Binding a Bacteroidales nucleotidyl transferase domain with a helical minibinder

The surface this binder covers combines hydrophobic and aromatic side chains on helices with polar groups on nearby strands and loops. It belongs to a polymerase nucleotidyl transferase domain-containing protein from Bacteroidales, and the binder is a miniprotein of 83 residues. All structures and binding outcomes here are computed predictions, with no measurements behind them.

Target sequence: MKTKDEIIAILRKFKEEFGEKYGIEKLGIFGSVARGEQKEDSDIDICVQLQNPDYFTRMEIKESLEQRFEVKVDVVSLTAIMRNLFRNHIEKDAIYI

Starting binder sequence: MPGLSDSTILAMMQVISVFEDAIYNMENLNEEKIRLAAEAIKKHLREIGSPEVEREVLEILEAQSRAAGSPRVRRLLRLVKEP

The two are predicted to dock like this:
């Protein structure tokens, strides 16, 4: 499993290269990787905010990141922040790029 | 939603966000996109694992569908509810 710092470096490069294409306004990690608690088989939990929310765009981002990380990636939209519980769940541990 | 596991909360967020994205882009929904979105939502609903939480999430989607006033969004929700 890549380290947290290696994951952050890959995400930073991804945002630099594709952020404008996908309209990425925010990109971050949360969950076990952000806490430094990832195991060999852990998913990488990514949160994203897009200028134009679109599930199919999120799936393109997910697939591209899975190729780079070679592990399962979950991409969650910050657009669903209308519930304080959901926003707090992500932001308690989030590291934004 | 005190007492819910991280994995349950993640599944709930995925369900709601796929549906909200569909509403945001409802003018661009076609039958294939509706079917794919419904499949994604059904997968994440199964990941919730709690009938009570699933019902609460479906009520949120129903309210959002009524507010959207779109036949395509209503069809998406209908497909989500099919076995």
């Amino acid at each position: 499993m890549k380290t947290k710092d290696e994951i952050i470096a890959i995400l930073r490069k991804f945002k630099e290269e594709f952020g404008e294409k996908y309209g990425i306004e925010k990109l971050g990690i949360f969950g076990s990787v952000a806490r430094g608690e990832q195991k060999e088989d852990s998913d990488i939990d990514i949160c994203v905010q897009l200028q134009n929310p679109d599930y199919f765009t999120r799936m393109e981002i997910k697939e591209s990141l899975e190729q780079r990380f070679e592990v399962k990636v979950d991409v969650v939209s910050l657009t669903a922040i209308m519930r304080n519980l959901f926003r707090n769940h992500i932001e308690k541990d989030a590291i934004y790029i | 939603m005190p007492g819910l596991s991280d994995s349950t909360i993640l599944a709930m967020m995925q369900v709601i966000s796929v549906f909200e994205d569909a509403i945001y882009n409802m003018e661009n929904l076609n039958e294939e996109k509706i079917r794919l979105a419904a499949e994604a939502i059904k997968k994440h609903l199964r990941e919730i694992g709690s009938p009570e939480v699933e019902r609460e999430v479906l009520e949120i989607l129903e309210a959002q569908s009524r507010a959207a006033g779109s036949p395509r969004v209503r069809r998406l929700l209908r497909l989500v509810k099919e076995p």

The binder's helix 1 runs from target Phe86 and His89, past Val76 and Arg58, to the loop around Pro53. Helix 2 covers target Tyr55 and Phe56. Each mutant makes one change to the working design, meaning the best binder so far, which is initially the starting sequence.

1. Binder Tyr24, in helix 1, hydrogen-bonds to target Asn52 and rests against Asn52 and Pro53. Changing Tyr24 to Val leaves predicted binding essentially unchanged. Valine keeps the Pro53 contact and gives up Asn52, which suggests that the link to Asn52 adds little. The working design keeps tyrosine.

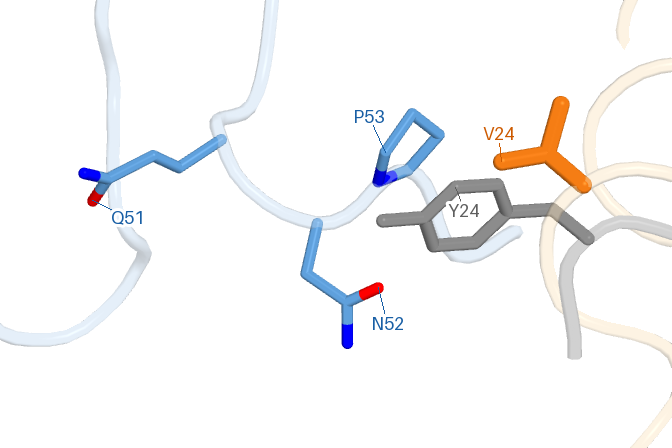
Binder Tyr24 to Val, with the old side chain in gray, the new one in orange, and target Gln51, Asn52 and Pro53 in blue. Only one of the repeated predictions is pictured each time, with dashes for its possible hydrogen bonds; some don't hold up in repeat predictions, and the text doesn't count them.

2. Binder Met13, in helix 1, nestles among target Val76, Phe86 and Ile90. Change Met13 to Glu and what you get is a decline in predicted binding. Glutamate keeps those neighbours, reaches target Met82 and hydrogen-bonds to His89. That bond probably cannot repay the cost of moving a carboxylate from water into a hydrophobic pocket.

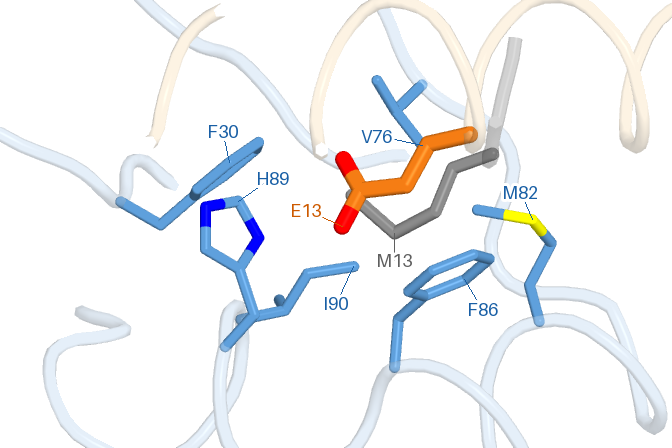
Binder Met13 to Glu, with target Phe30, Val76, Met82, Phe86, His89 and Ile90.

3. Binder Val18, in helix 1, lies against target Tyr55. Changing Val18 to Trp probably impairs binding, and the predicted loss is large. Tryptophan touches target Tyr55 and Met59, but binder Ala40 loses Tyr55 and binder Asp21 loses target Pro53. The bulky indole may crowd a place where helices 1 and 2 both approach the target closely.

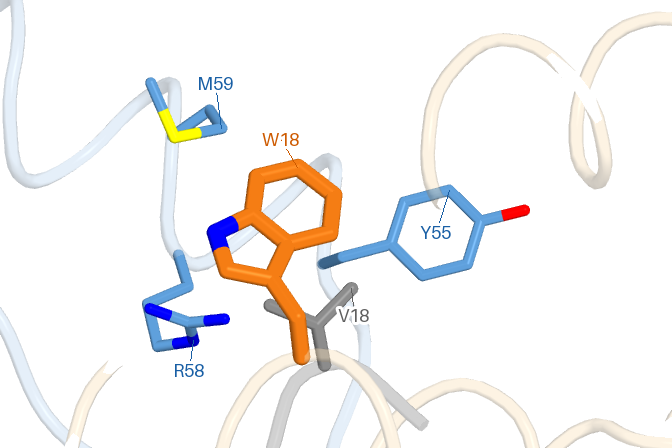
Binder Val18 to Trp, with target Tyr55, Arg58 and Met59.

4. Binder Ile60, in helix 3, only grazes target Met82. Ile60 to Met in the binder: predicted to be on par with the working design. Methionine merely brushes target Leu85, so the position seems too peripheral for this hydrophobic exchange to matter. Isoleucine stays.

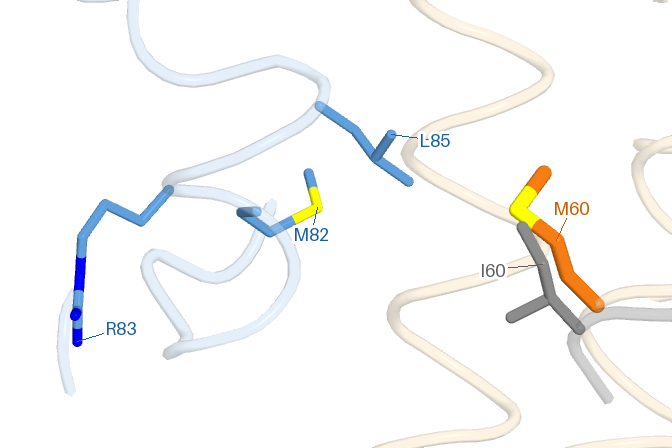
Binder Ile60 to Met, with target Met82, Arg83 and Leu85.

5. Binder Asp21, in helix 1, sits against target Pro53, Asp54 and Tyr55, hydrogen-bonds to the Tyr55 backbone and forms a salt bridge with Arg58. Changing Asp21 to Lys within this binding region strongly disfavors predicted binding. The mutant cannot be placed reliably on the target, so its contacts are unknown. A long, positive side chain would plausibly forfeit the backbone bond and be repelled by Arg58.

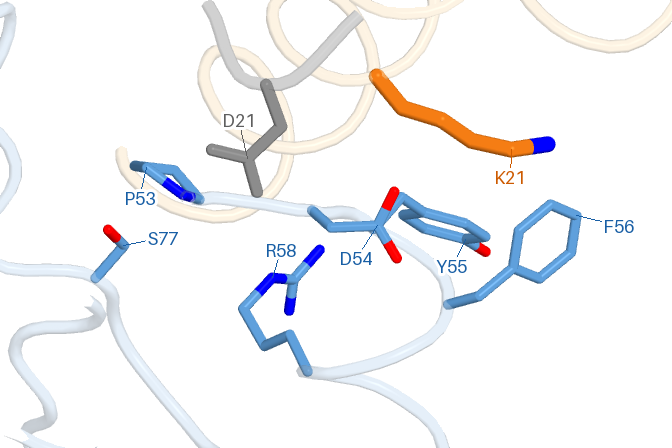
Binder Asp21 to Lys, with target Pro53, Asp54, Tyr55, Phe56, Arg58 and Ser77.

6. Binder Met13 occupies the pocket of target Val76, Phe86 and Ile90. The effect of changing Met13 to Leu on predicted binding, judged against the working design, is a reduction. Leucine keeps these contacts and adds target Ile81, but binder Gln14 and Ser17 lose their hydrogen bonds to target Arg58. Hydrophobicity alone appears insufficient, and the flexible, unbranched methionine may fit the pocket better.

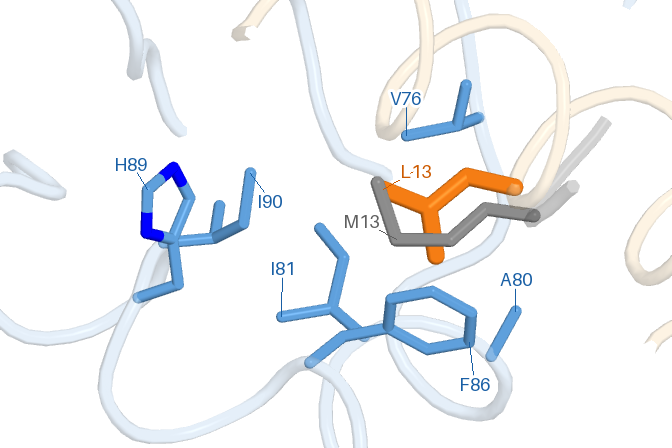
Binder Met13 to Leu, with target Val76, Ala80, Ile81, Phe86, His89 and Ile90.

7. Binder Asn25, late in helix 1, hydrogen-bonds to target Asp54 and the backbone of Pro53. Changing Asn25 to Thr leaves modelled binding about the same. Threonine leans on Asp54 without those bonds. Hydrogen bonds at an interface rim compete with water, which may be why losing them costs so little. Asparagine stays.

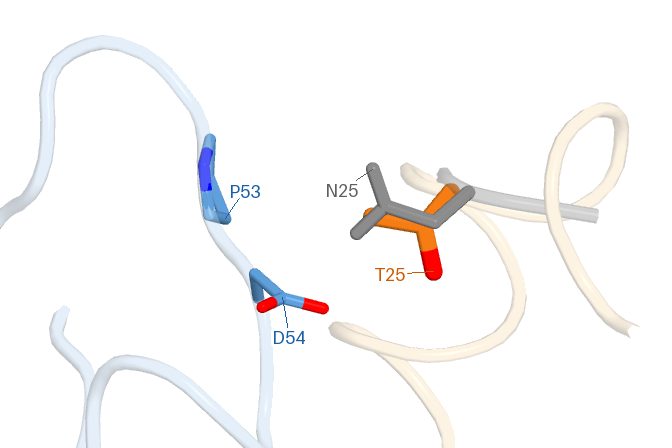
Binder Asn25 to Thr, with target Pro53 and Asp54.

8. Binder Met26, in helix 1, makes no lasting contact with the target. Change Met26 to Ala and what you get is an improvement in predicted binding. Alanine makes no lasting contact either. Elsewhere, binder Asp6 gains a salt bridge to target Arg35 and binder Leu10 meets target Asp74, while binder Ser17 loses its bond to target Arg58. The same gains appear in mutants that fare no better, so the contacts do not explain the result. Ala26 joins the working design.

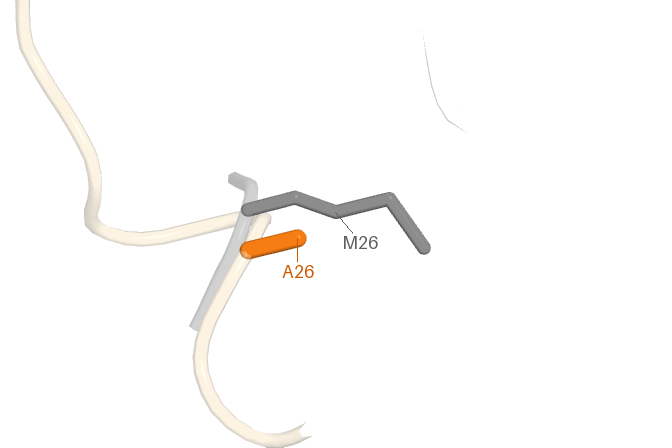
Binder Met26 to Ala, with no target residue near enough to be drawn.

9. Binder Asp6, early in helix 1, now pairs with target Arg35. Changing Asp6 to Glu probably makes no difference to binding, as modelled. Glutamate forms the same salt bridge, suggesting that the flexible arginine accommodates an acid of either length. Aspartate stays.

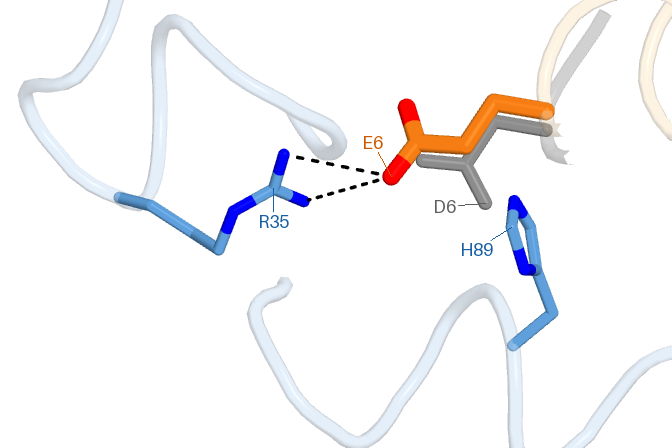
Binder Asp6 to Glu, with target Arg35 and His89.

10. Binder Ala37, in helix 2, only just reaches target Phe56. Ala37 to Phe in the binder: predicted to bind more poorly than the working design. The new ring lies against target Tyr55 and Phe56, but hydrogen bonds are lost from binder Ser17 to the target backbone at Ser77, and from binder Glu20 to the backbone at Ile81 and Met82. Fitting a rigid ring here may shift helix 1 on the target.

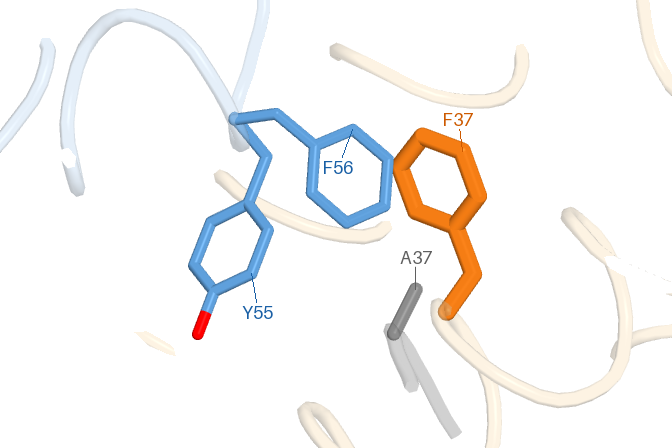
Binder Ala37 to Phe, with target Tyr55 and Phe56.

11. Binder Leu10, in helix 1, rests on target Asp74. Changing Leu10 to Ala within the binding region is predicted to disfavor binding. Alanine has no persistent contact with the target, so the likely cost is the surface that the longer side chain had covered.

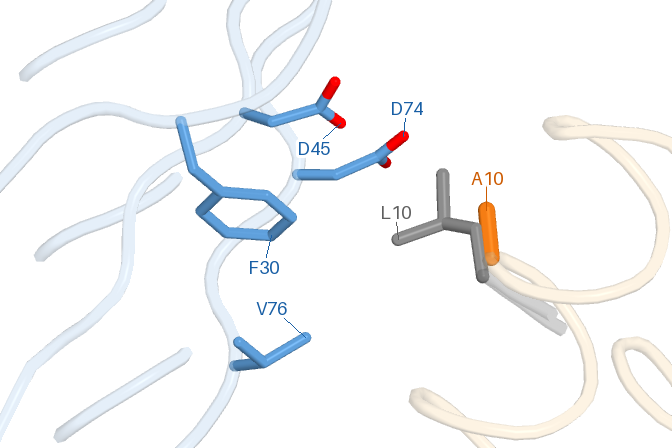
Binder Leu10 to Ala, with target Phe30, Asp45, Asp74 and Val76.

12. Binder Met1, in the loop before helix 1, lies across target Leu85 and Phe86. The effect of changing Met1 to Ile on computed binding, judged against the working design, is a reduction. Isoleucine loses Phe86 and only skims Leu85. Its shorter, branched side chain seems to lack the reach for this patch.

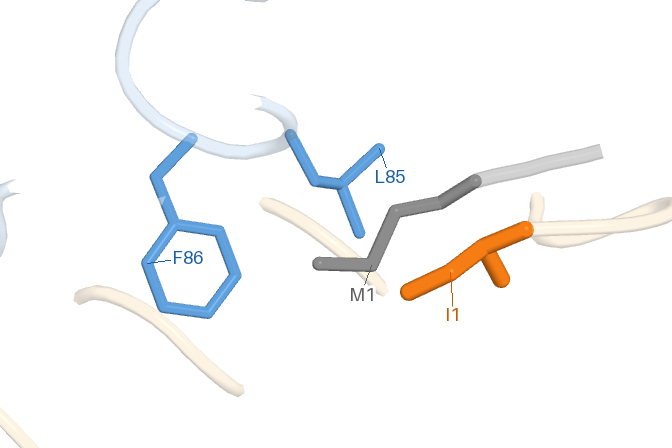
Binder Met1 to Ile, with target Leu85 and Phe86.

13. Binder Ala37 makes only glancing contact with target Phe56. Changing Ala37 to Met strengthens predicted binding. Like phenylalanine, methionine engages target Tyr55 and Phe56, but the hydrogen bonds to the target backbone at Ser77 and Ile81 survive, although the bond at Met82 is again lost. A flexible chain can probably fill this space with less disturbance than a ring. Met37 joins Ala26 in the working design.

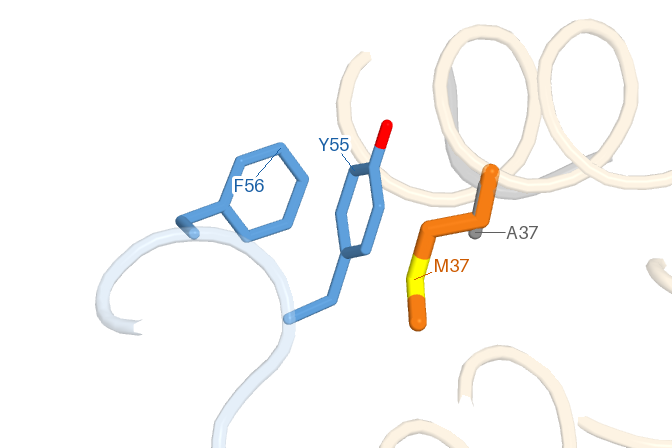
Binder Ala37 to Met, with target Tyr55 and Phe56.

14. Binder Tyr24 still hydrogen-bonds to target Asn52 and touches Asn52 and Pro53. Change Tyr24 to Val in this newer background and what you get is no real shift in predicted binding. Valine again keeps only Pro53, supporting the inference that the Asn52 contact is dispensable. Tyrosine stays.

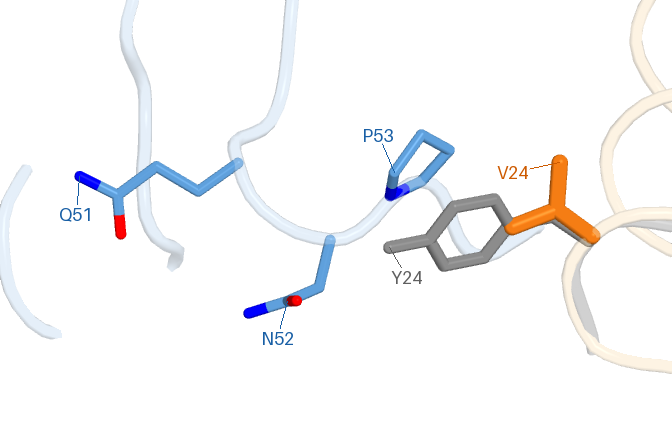
Binder Tyr24 to Val, with target Gln51, Asn52 and Pro53.

15. Binder Glu20, in helix 1, lies against target Ile81. Changing Glu20 to Ser probably improves binding, according to the prediction. Serine keeps Ile81 and both touches and hydrogen-bonds to target Thr79. Binder Met13, Ile16 and Ser17 also gain contacts with target Val76, Leu85 and Met82, respectively. A small, uncharged side chain may let the helix settle closer to this hydrophobic surface. Ser20 joins the working design.

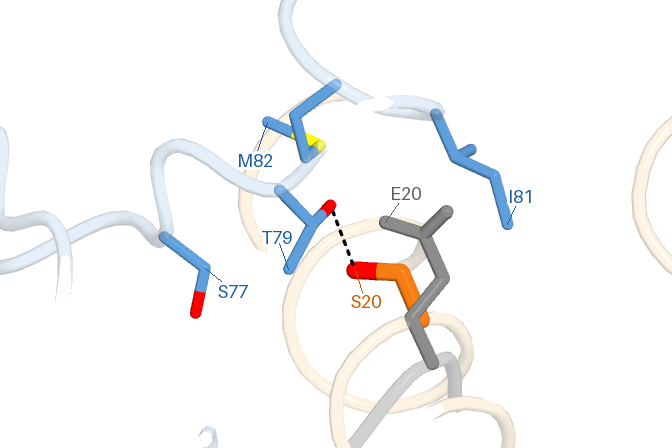
Binder Glu20 to Ser, with target Ser77, Thr79, Ile81 and Met82.

16. Binder Asp21 now touches target Asp54 and Tyr55, hydrogen-bonds to Ser77 and the Tyr55 backbone, and pairs with Arg58. Asp21 to Leu in the binder: expected to bind more poorly than the working design. Leucine contacts target Pro53, Asp54, Tyr55 and Ser77, but its side chain can form neither the hydrogen bonds nor the salt bridge. Together with the lysine mutant, this suggests that the site depends on the chemistry of the carboxylate. Aspartate stays.

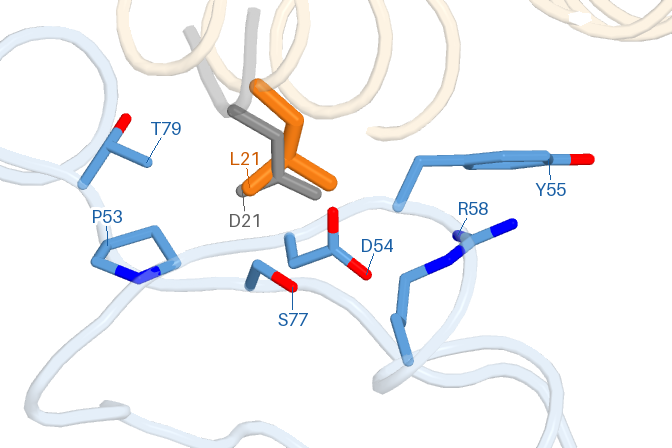
Binder Asp21 to Leu, with target Pro53, Asp54, Tyr55, Arg58, Ser77 and Thr79.

The best design of the series carries Met26 to Ala, Ala37 to Met and Glu20 to Ser. Its predicted binding is far better than that of the starting design, and its interface is modelled with confidence.

Final binder sequence: MPGLSDSTILAMMQVISVFSDAIYNAENLNEEKIRLMAEAIKKHLREIGSPEVEREVLEILEAQSRAAGSPRVRRLLRLVKEP

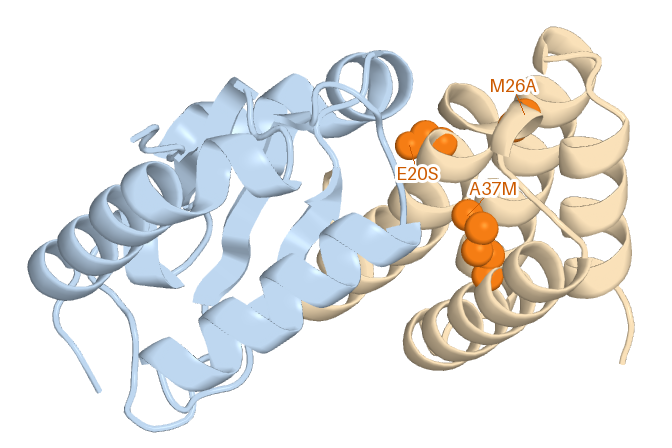
The whole final complex, with the target in pale blue, the binder in pale orange and the side chains that differ from the start as orange spheres.

Against this target, the predictions favor a helix with a hydrophobic stretch followed by a polar anchor. Binder Met1, Ile9, Met13 and Ile16 surround target Phe86, with methionine preferred over the alternatives tried at positions 1 and 13, and leucine over alanine at position 10. The anchor is binder Asp21, whose carboxylate meets target Arg58, Ser77 and the Tyr55 backbone. Beside it, a small hydroxyl side chain at position 20 suits target Thr79 and Ile81.

Target Tyr55 and Phe56 are covered by a compact binder Val18 and by Lys33, Leu36, Ala40 and a flexible Met37 from helix 2. Alanine is favored over methionine at binder position 26 for no evident reason, while positions 6, 24, 25 and 60 tolerate the changes tried. The predictions argue most strongly against a positive charge at binder position 21 and a bulky ring at 18. They also disfavor a hydrophobic replacement at 21, an acid at 13, a rigid ring at 37, a truncated side chain at 10, and branched substitutes for the methionines at 1 and 13.